# Editing an antibody against the alpha-amylase inhibitor Paim-2

The target is Paim-2, an alpha-amylase inhibitor from Streptomyces: SDASEPAPACVVMYESWRYTTAANNCADTVSVSVAYQDGATGPCATLPPGAVTTVGEGYLGEHGHPDHLALCPSS

The starting binder is an antibody Fv: VH: QVQLVQSGAEVKKPGASVKVSCKASGYNFIFYTMNWVRQAPGQGLEWMGDIELISGETQYDKKFQGRVTMTRDTSISTAYMELSRLRSDDTAVYYCARIPIEDPENLGMDVWGQGTTVTVSS VL: DIQMTQSPSFLSASVGDRVTITCRASQGIDSLLAWYQQKPEKAPKRLIYAATRLQSGVPSRFSGSGSGTEFTLTISSLQPEDFATYYCQQLSSDPLTFGQGTKLEIK

Predicted complex (target, then binder):
Amino acid sequence: SDASEPAPACVVMYESWRYTTAANNCADTVSVSVAYQDGATGPCATLPPGAVTTVGEGYLGEHGHPDHLALCPSS
Amino acid sequence: QVQLVQSGAEVKKPGASVKVSCKASGYNFIFYTMNWVRQAPGQGLEWMGDIELISGETQYDKKFQGRVTMTRDTSISTAYMELSRLRSDDTAVYYCARIPIEDPENLGMDVWGQGTTVTVSS
Amino acid sequence: DIQMTQSPSFLSASVGDRVTITCRASQGIDSLLAWYQQKPEKAPKRLIYAATRLQSGVPSRFSGSGSGTEFTLTISSLQPEDFATYYCQQLSSDPLTFGQGTKLEIK
């Protein structure tokens, strides 16, 4: 996978003050990392279909607001 | 219309547990945290903890760590707070209150439930 | 933990008075502070958020100021319905602590 490629639209990002959360509404397993507006990236997380999981700090954290989710190589 | 409706009053004996529900309506449940705040008779407001409703992540005040569990069921827009090993000084009104999560300039508890009185007596 | 200390704890005032309530944080919280009003046997109601922003539907006689560690809630001309207990709350870091409250009584 291309580390700079945006995640498919069926993977939804939710931002909050404590957490950035990804929900995989796609039919397939997707691996994503959060890309922050300051250029930082979070660790790669693998989400089976239907998974909802925290993928990084929220917008009051070290890197401010997340920008998008990006595809990342699994493990 | 936005509202939070809590379960009814409870009378419990020391050592028991209580589970209070908080049902939300009129807004999109998952874009908030649900907070639990209690108020003993004649006393101030005490933050107990919260649950982020999309992720299920919880934060508890250390005073309640080990005795409190906060959960939610997103399919029925309901949050729950369970407090175990009750003692008489847990007698209080327990409130649920939401905090919007997506706007850093709008943090704070903008809508509260009506409160649930829990009385712990032998 | 961030301690929130309100002063005064009790305040007696007359209708028409200007009232100021102070809230002090034990460490900096930027503008992440809310003010609440609570009447007896009722749930609290948010008046101010982000230290200075008036909640929709709250009368303009209420205002908030401050940042960092020191904050004030001001009621410019006290009305009979303003007799209540007022709380501040910091939202900067867990636990999301409240001040101890300020009870505002008639005269």

Binder residues are marked HC (heavy chain) or LC (light chain) and numbered sequentially along each chain. Unmarked residues belong to the target.

The site combines strand residues Tyr14, Glu15, Tyr19, Thr21, Val52 and Thr54 with loop residues Ser16, Trp17, Arg18, Tyr59, Leu60 and His65. Each trial edits the working design, meaning the best one so far. All structures and binding outcomes here are computed predictions, with no measurements behind them.

## HC Glu52→Asn

What does a shorter, neutral side chain do here in CDR-H2? Predicted binding is reduced. HC Glu52 hydrogen-bonds to Ser16 and rests against Tyr19. The variant gives no reliable pose, so the loss of those contacts is only a possible cause.

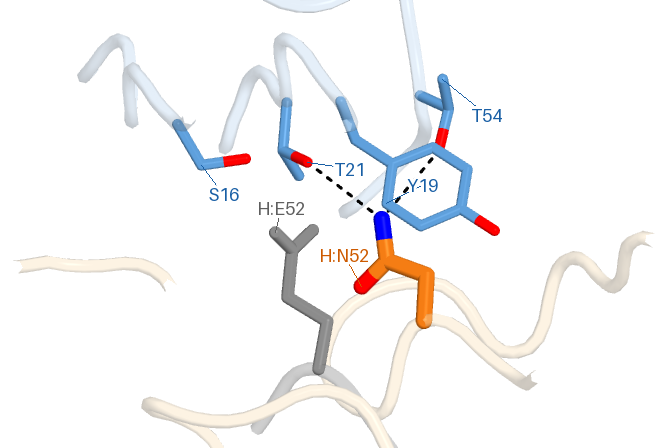
HC Glu52→Asn, with the old side chain gray, the new one orange, and target Ser16, Tyr19, Thr21 and Thr54 blue. In every panel, a dashed line is a polar contact in that particular model; only those that persist from model to model count as bonds in the text.

## HC Phe31→Met

Can methionine replace this CDR-H1 ring? The edit is predicted to be neutral and is not kept. Both side chains lie against Tyr14, suggesting that this contact does not require an aromatic partner.

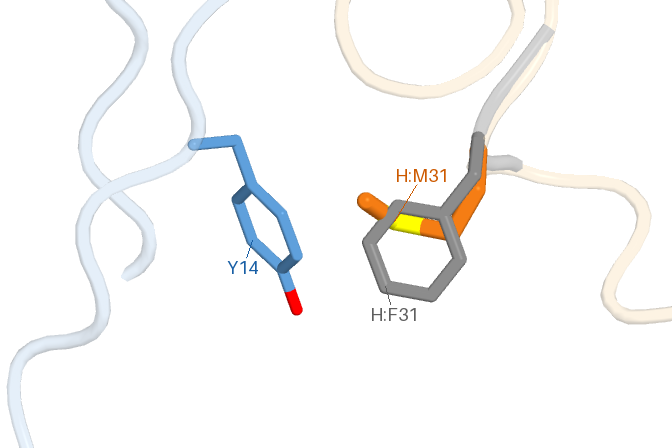
HC Phe31→Met beside target Tyr14.

## HC Ser55→Asn + HC Glu102→Thr

What comes of editing two residues that only graze the target? Predicted binding is improved, and both edits enter the working design. In CDR-H2, HC Asn55 hydrogen-bonds to Thr21 and packs against Thr54, while HC Glu57 trades its Thr54 hydrogen bond for packing. In CDR-H3, HC Thr102 stays marginal to Glu15 and Tyr59. Asparagine's longer reach is a plausible explanation, but neither edit is tested alone.

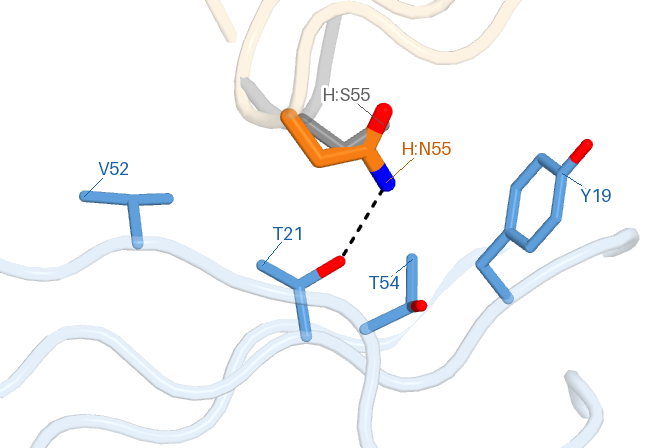
HC Ser55→Asn with target Tyr19, Thr21, Val52 and Thr54.

## HC Leu107→Tyr + LC Asp94→Trp

How do aromatics fare in the two CDR3 loops? The pair ranks lower. HC Leu107 sits against Trp17, whereas the tyrosine finds no lasting contact. LC Trp94 packs against Arg18 and Tyr19, but the aspartate's salt bridge to Arg18 disappears, as does the one from HC Asp50. Lost charge pairing and lost packing could both contribute.

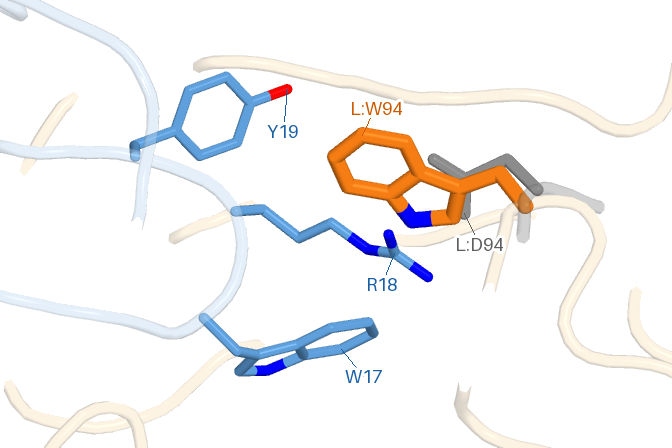
LC Asp94→Trp with target Trp17, Arg18 and Tyr19.

## HC Ile54→Glu

Does a charge suit this CDR-H2 position? Predicted affinity is far lower. In the working design, HC Ile54 nestles against Tyr14 and Val52. A carboxylate is probably costly to bury there, though the variant cannot be placed confidently enough to show this.

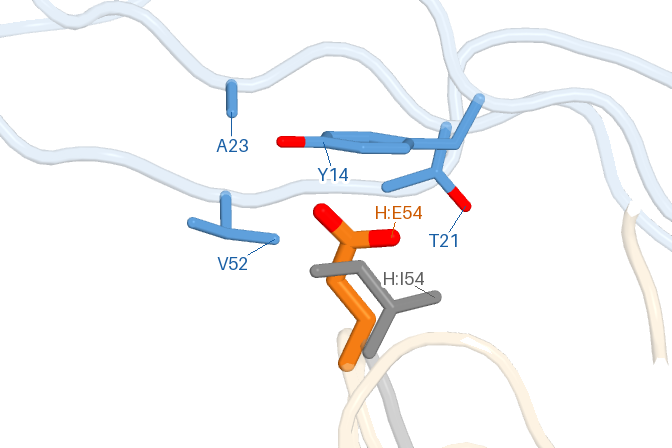
HC Ile54→Glu with target Tyr14, Thr21, Ala23 and Val52.

## LC Leu96→Tyr

What happens when this CDR-L3 leucine becomes tyrosine? The edit is predicted to be strongly deleterious. LC Leu96 packs against Trp17, and a larger ring may crowd that spot. Without a trustworthy pose, the new contacts are unknown.

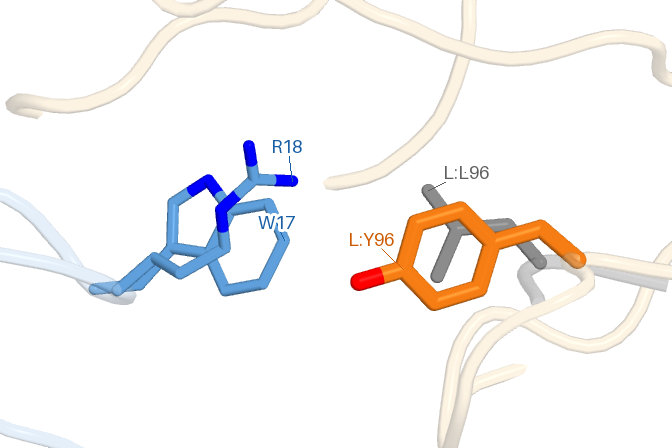
LC Leu96→Tyr beside target Trp17 and Arg18.

## HC Pro104→Leu + LC Leu91→Ile

Do two nonpolar swaps shift the ranking? Predicted binding is essentially unchanged, and neither is kept. HC Leu104 retains proline's packing against Tyr59, adds a backbone hydrogen bond to it and reaches Leu60. LC position 91 only brushes Trp17 either way. Packing lost elsewhere, at Tyr14 and Thr54, may offset the gains.

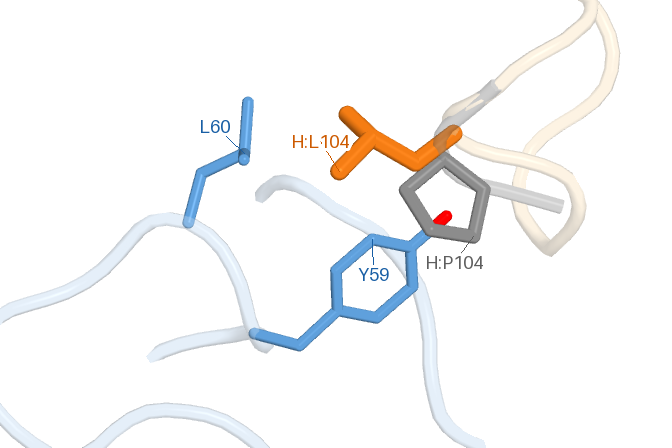
HC Pro104→Leu with target Tyr59 and Leu60.

## HC Ile54→Leu + HC Ile101→Asn

What if one isoleucine changes shape and another turns polar? The variant ranks about the same, so the working design stands. HC Leu54 keeps Tyr14 and Val52 and adds Thr21. In CDR-H3, HC Asn101 preserves the packing against Ser16 and Trp17 and the backbone bond to Tyr59, and gains a backbone-to-backbone hydrogen bond with Trp17. Other residues lose packing at Tyr14 and Thr54, so this may be another even trade.

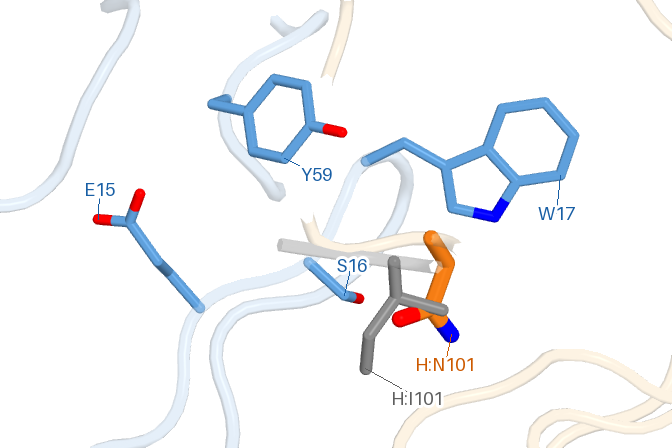
HC Ile101→Asn with target Glu15, Ser16, Trp17 and Tyr59.

## HC Glu52→Asp + HC Thr102→Pro

How does a shorter acid fare alongside a proline in CDR-H3? Predicted affinity is lower. HC Asp52 still meets Tyr19 but loses the Ser16 hydrogen bond, while HC Pro102, like threonine, hardly contacts Glu15 or Tyr59. The acid may be too short, although proline's restraint on the loop could also matter.

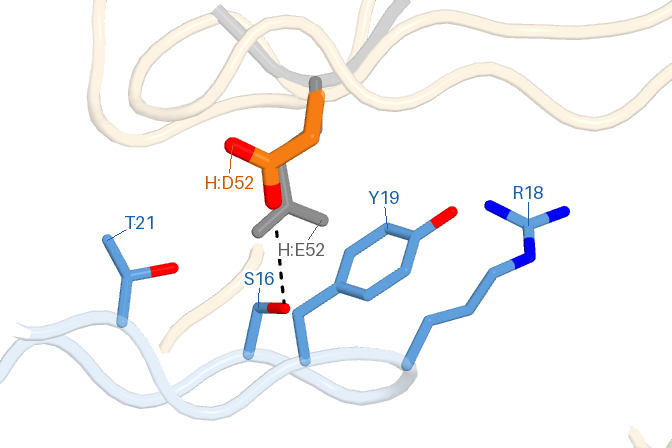
HC Glu52→Asp with target Ser16, Arg18, Tyr19 and Thr21.

## HC Asp50→Glu

What does lengthening an acid in CDR-H2 do? Predicted binding is sharply reduced. HC Asp50 forms a salt bridge with Arg18, but glutamate scarcely touches it, and HC Gln59 loses its Arg18 packing too. Since the charge is the same, the carboxylate's placement appears decisive.

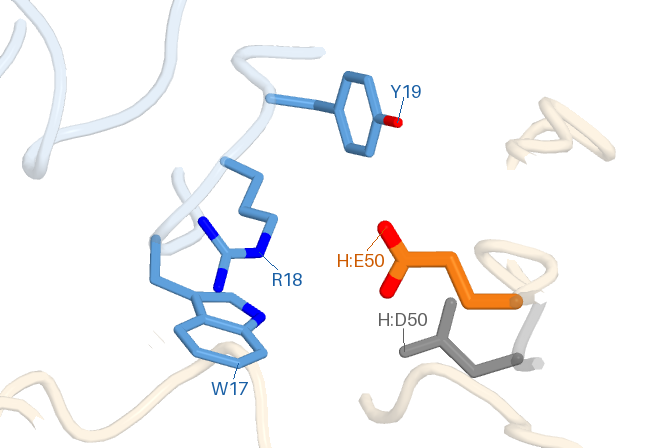
HC Asp50→Glu with target Trp17, Arg18 and Tyr19.

## HC Ile101→Gly

What follows from removing this CDR-H3 side chain altogether? The variant ranks higher and becomes the working design. Glycine gives up isoleucine's packing against Ser16 and Trp17 but hydrogen-bonds to both through its backbone, keeping the bond to Tyr59. HC Thr33 also gains packing and a hydrogen bond with Trp17.

Asparagine made some of these bonds in its paired trial without a net gain. Glycine's small size may let the backbone settle closer, adding the Ser16 bond and the HC Thr33 packing.

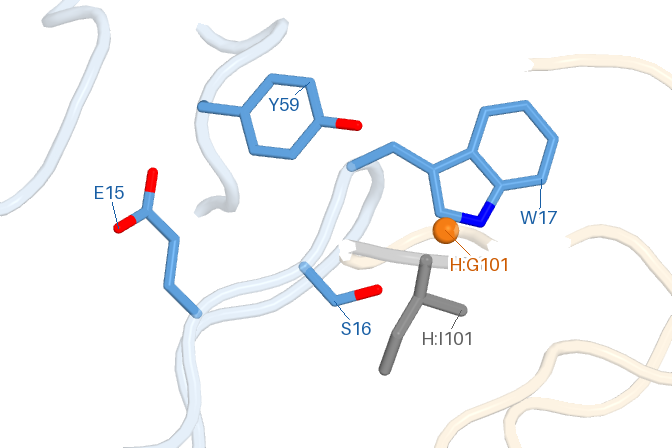
HC Ile101→Gly with target Glu15, Ser16, Trp17 and Tyr59.

## HC Glu52→Asn, on the updated design

How does this edit behave in its new surroundings? It ranks far lower. HC Asn52 keeps the Tyr19 contact but hydrogen-bonds to Thr54 instead of Ser16. The bonds from HC Thr33 to Trp17 and HC Asn55 to Thr21 also vanish. As with aspartate, the shorter side chain seems unable to reach Ser16.

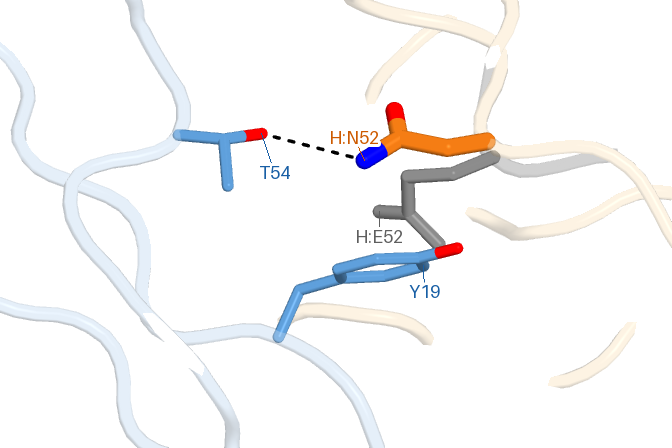
HC Glu52→Asn with target Tyr19 and Thr54, the old binder overlaid on the new pose.

## LC Pro95→Ser

Does a CDR-L3 residue with no stable target contact matter? The edit is predicted to be beneficial and is carried forward. Serine makes no lasting contact either, but neighbouring LC Asp94 gains a backbone hydrogen bond to Arg18, while HC Gln59 loses its bond to Tyr19. Removing proline may free the loop to fit Arg18 better.

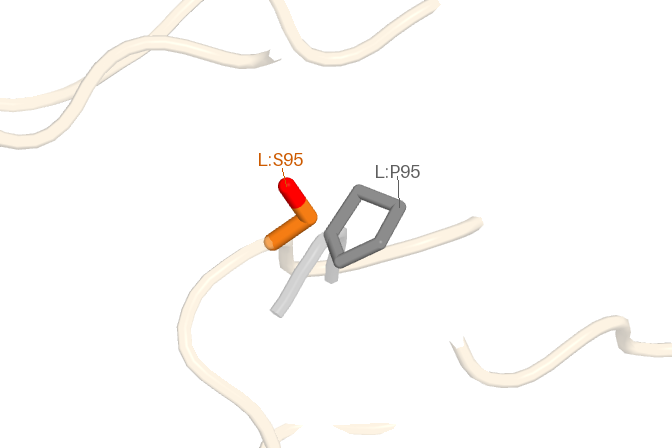
LC Pro95→Ser, with no target residue close enough to draw.

## HC Leu107→Trp

How does tryptophan fare at this CDR-H3 position? Predicted affinity is much lower. Leucine packs against Trp17, whereas tryptophan meets Leu60 instead, and the HC Thr33 hydrogen bond to Trp17 is lost. Tyrosine also abandoned Trp17, suggesting that large rings fit poorly here.

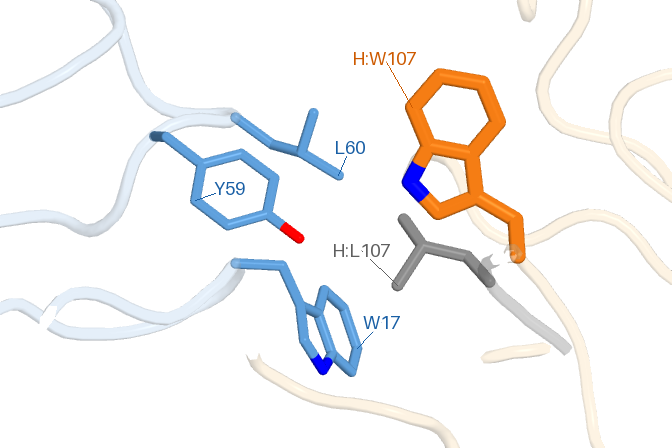
HC Leu107→Trp with target Trp17, Tyr59 and Leu60.

## LC Leu96→Phe

What about a ring without tyrosine's hydroxyl? Predicted binding is greatly reduced. Phenylalanine keeps leucine's Trp17 contact and adds Arg18, but HC Thr33 loses its hold on Trp17 and HC Gly101 its bond to Ser16. Both aromatics rank far lower here, pointing to bulk as the likely problem.

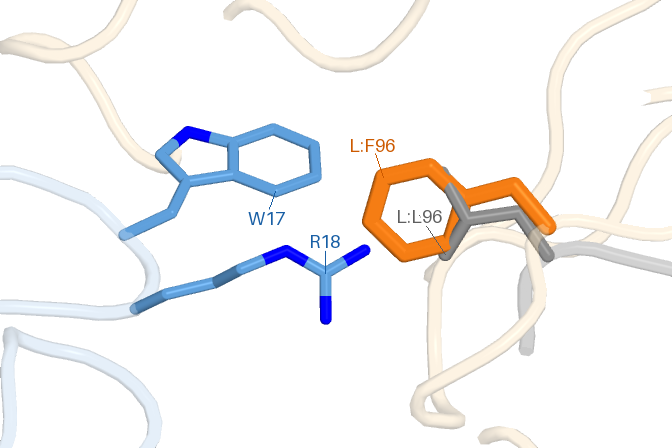
LC Leu96→Phe beside target Trp17 and Arg18.

## HC Thr33→Asp + HC Gly101→Ile

What if an acid enters CDR-H1 as isoleucine returns to CDR-H3? The pair is predicted to be deleterious. HC Asp33 still touches Trp17 but lacks threonine's hydrogen bond. HC Ile101 replaces the backbone bonds to Ser16 and Trp17 with packing. This agrees with the earlier preference for glycine, though the aspartate's share cannot be separated.

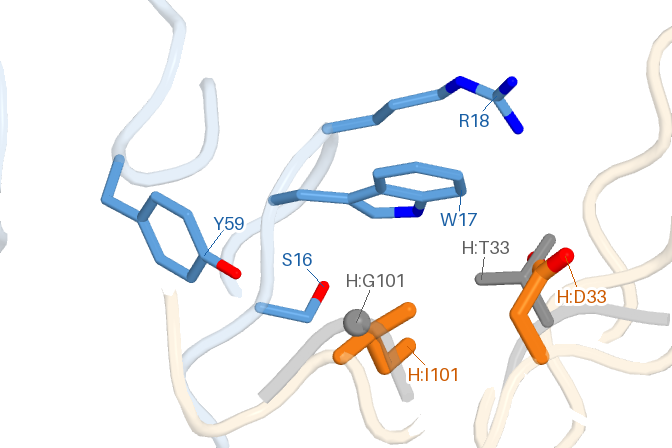
HC Thr33→Asp + HC Gly101→Ile with target Ser16, Trp17, Arg18 and Tyr59.

## HC Ser55→Asn + HC Ile101→Gly + HC Glu102→Thr + LC Pro95→Ser

The best design carries these four edits. It ranks far higher than the start, and its interface is predicted with confidence.

Its sequence is: VH: QVQLVQSGAEVKKPGASVKVSCKASGYNFIFYTMNWVRQAPGQGLEWMGDIELINGETQYDKKFQGRVTMTRDTSISTAYMELSRLRSDDTAVYYCARIPGTDPENLGMDVWGQGTTVTVSS VL: DIQMTQSPSFLSASVGDRVTITCRASQGIDSLLAWYQQKPEKAPKRLIYAATRLQSGVPSRFSGSGSGTEFTLTISSLQPEDFATYYCQQLSSDSLTFGQGTKLEIK

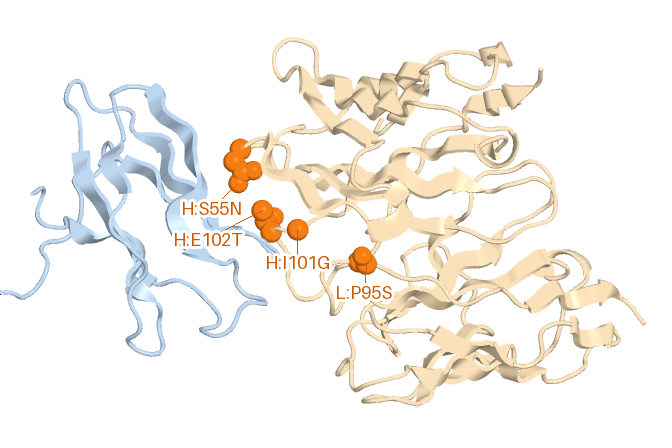
The final complex, with the target pale blue, the binder pale orange and the side chains that differ from the start as orange spheres.

## What Paim-2 wants from a binder

The predictions favor a close fit around Trp17: leucines at HC 107 and LC 96, a hydrogen-bonding threonine at HC 33, and glycine at HC 101, whose backbone engages Ser16, Trp17 and Tyr59. At Arg18 they favor salt bridges from aspartates at HC 50 and LC 94, with serine preferred over proline at LC 95.

In CDR-H2, they favor polar side chains with enough reach: HC Glu52 for Ser16, and probably HC Asn55 for Thr21 and Thr54, though the latter arrives only together with HC Thr102. Tyr14 suits nonpolar partners, such as phenylalanine or methionine at HC 31 and isoleucine or perhaps leucine at HC 54.

The predictions argue against aromatics in place of the leucines at HC 107 and LC 96, an acid at HC 54, a longer acid at HC 50 and a shorter side chain at HC 52. Added contacts alone do not ensure a higher rank, especially when they disturb those already made to Ser16, Trp17 and Arg18.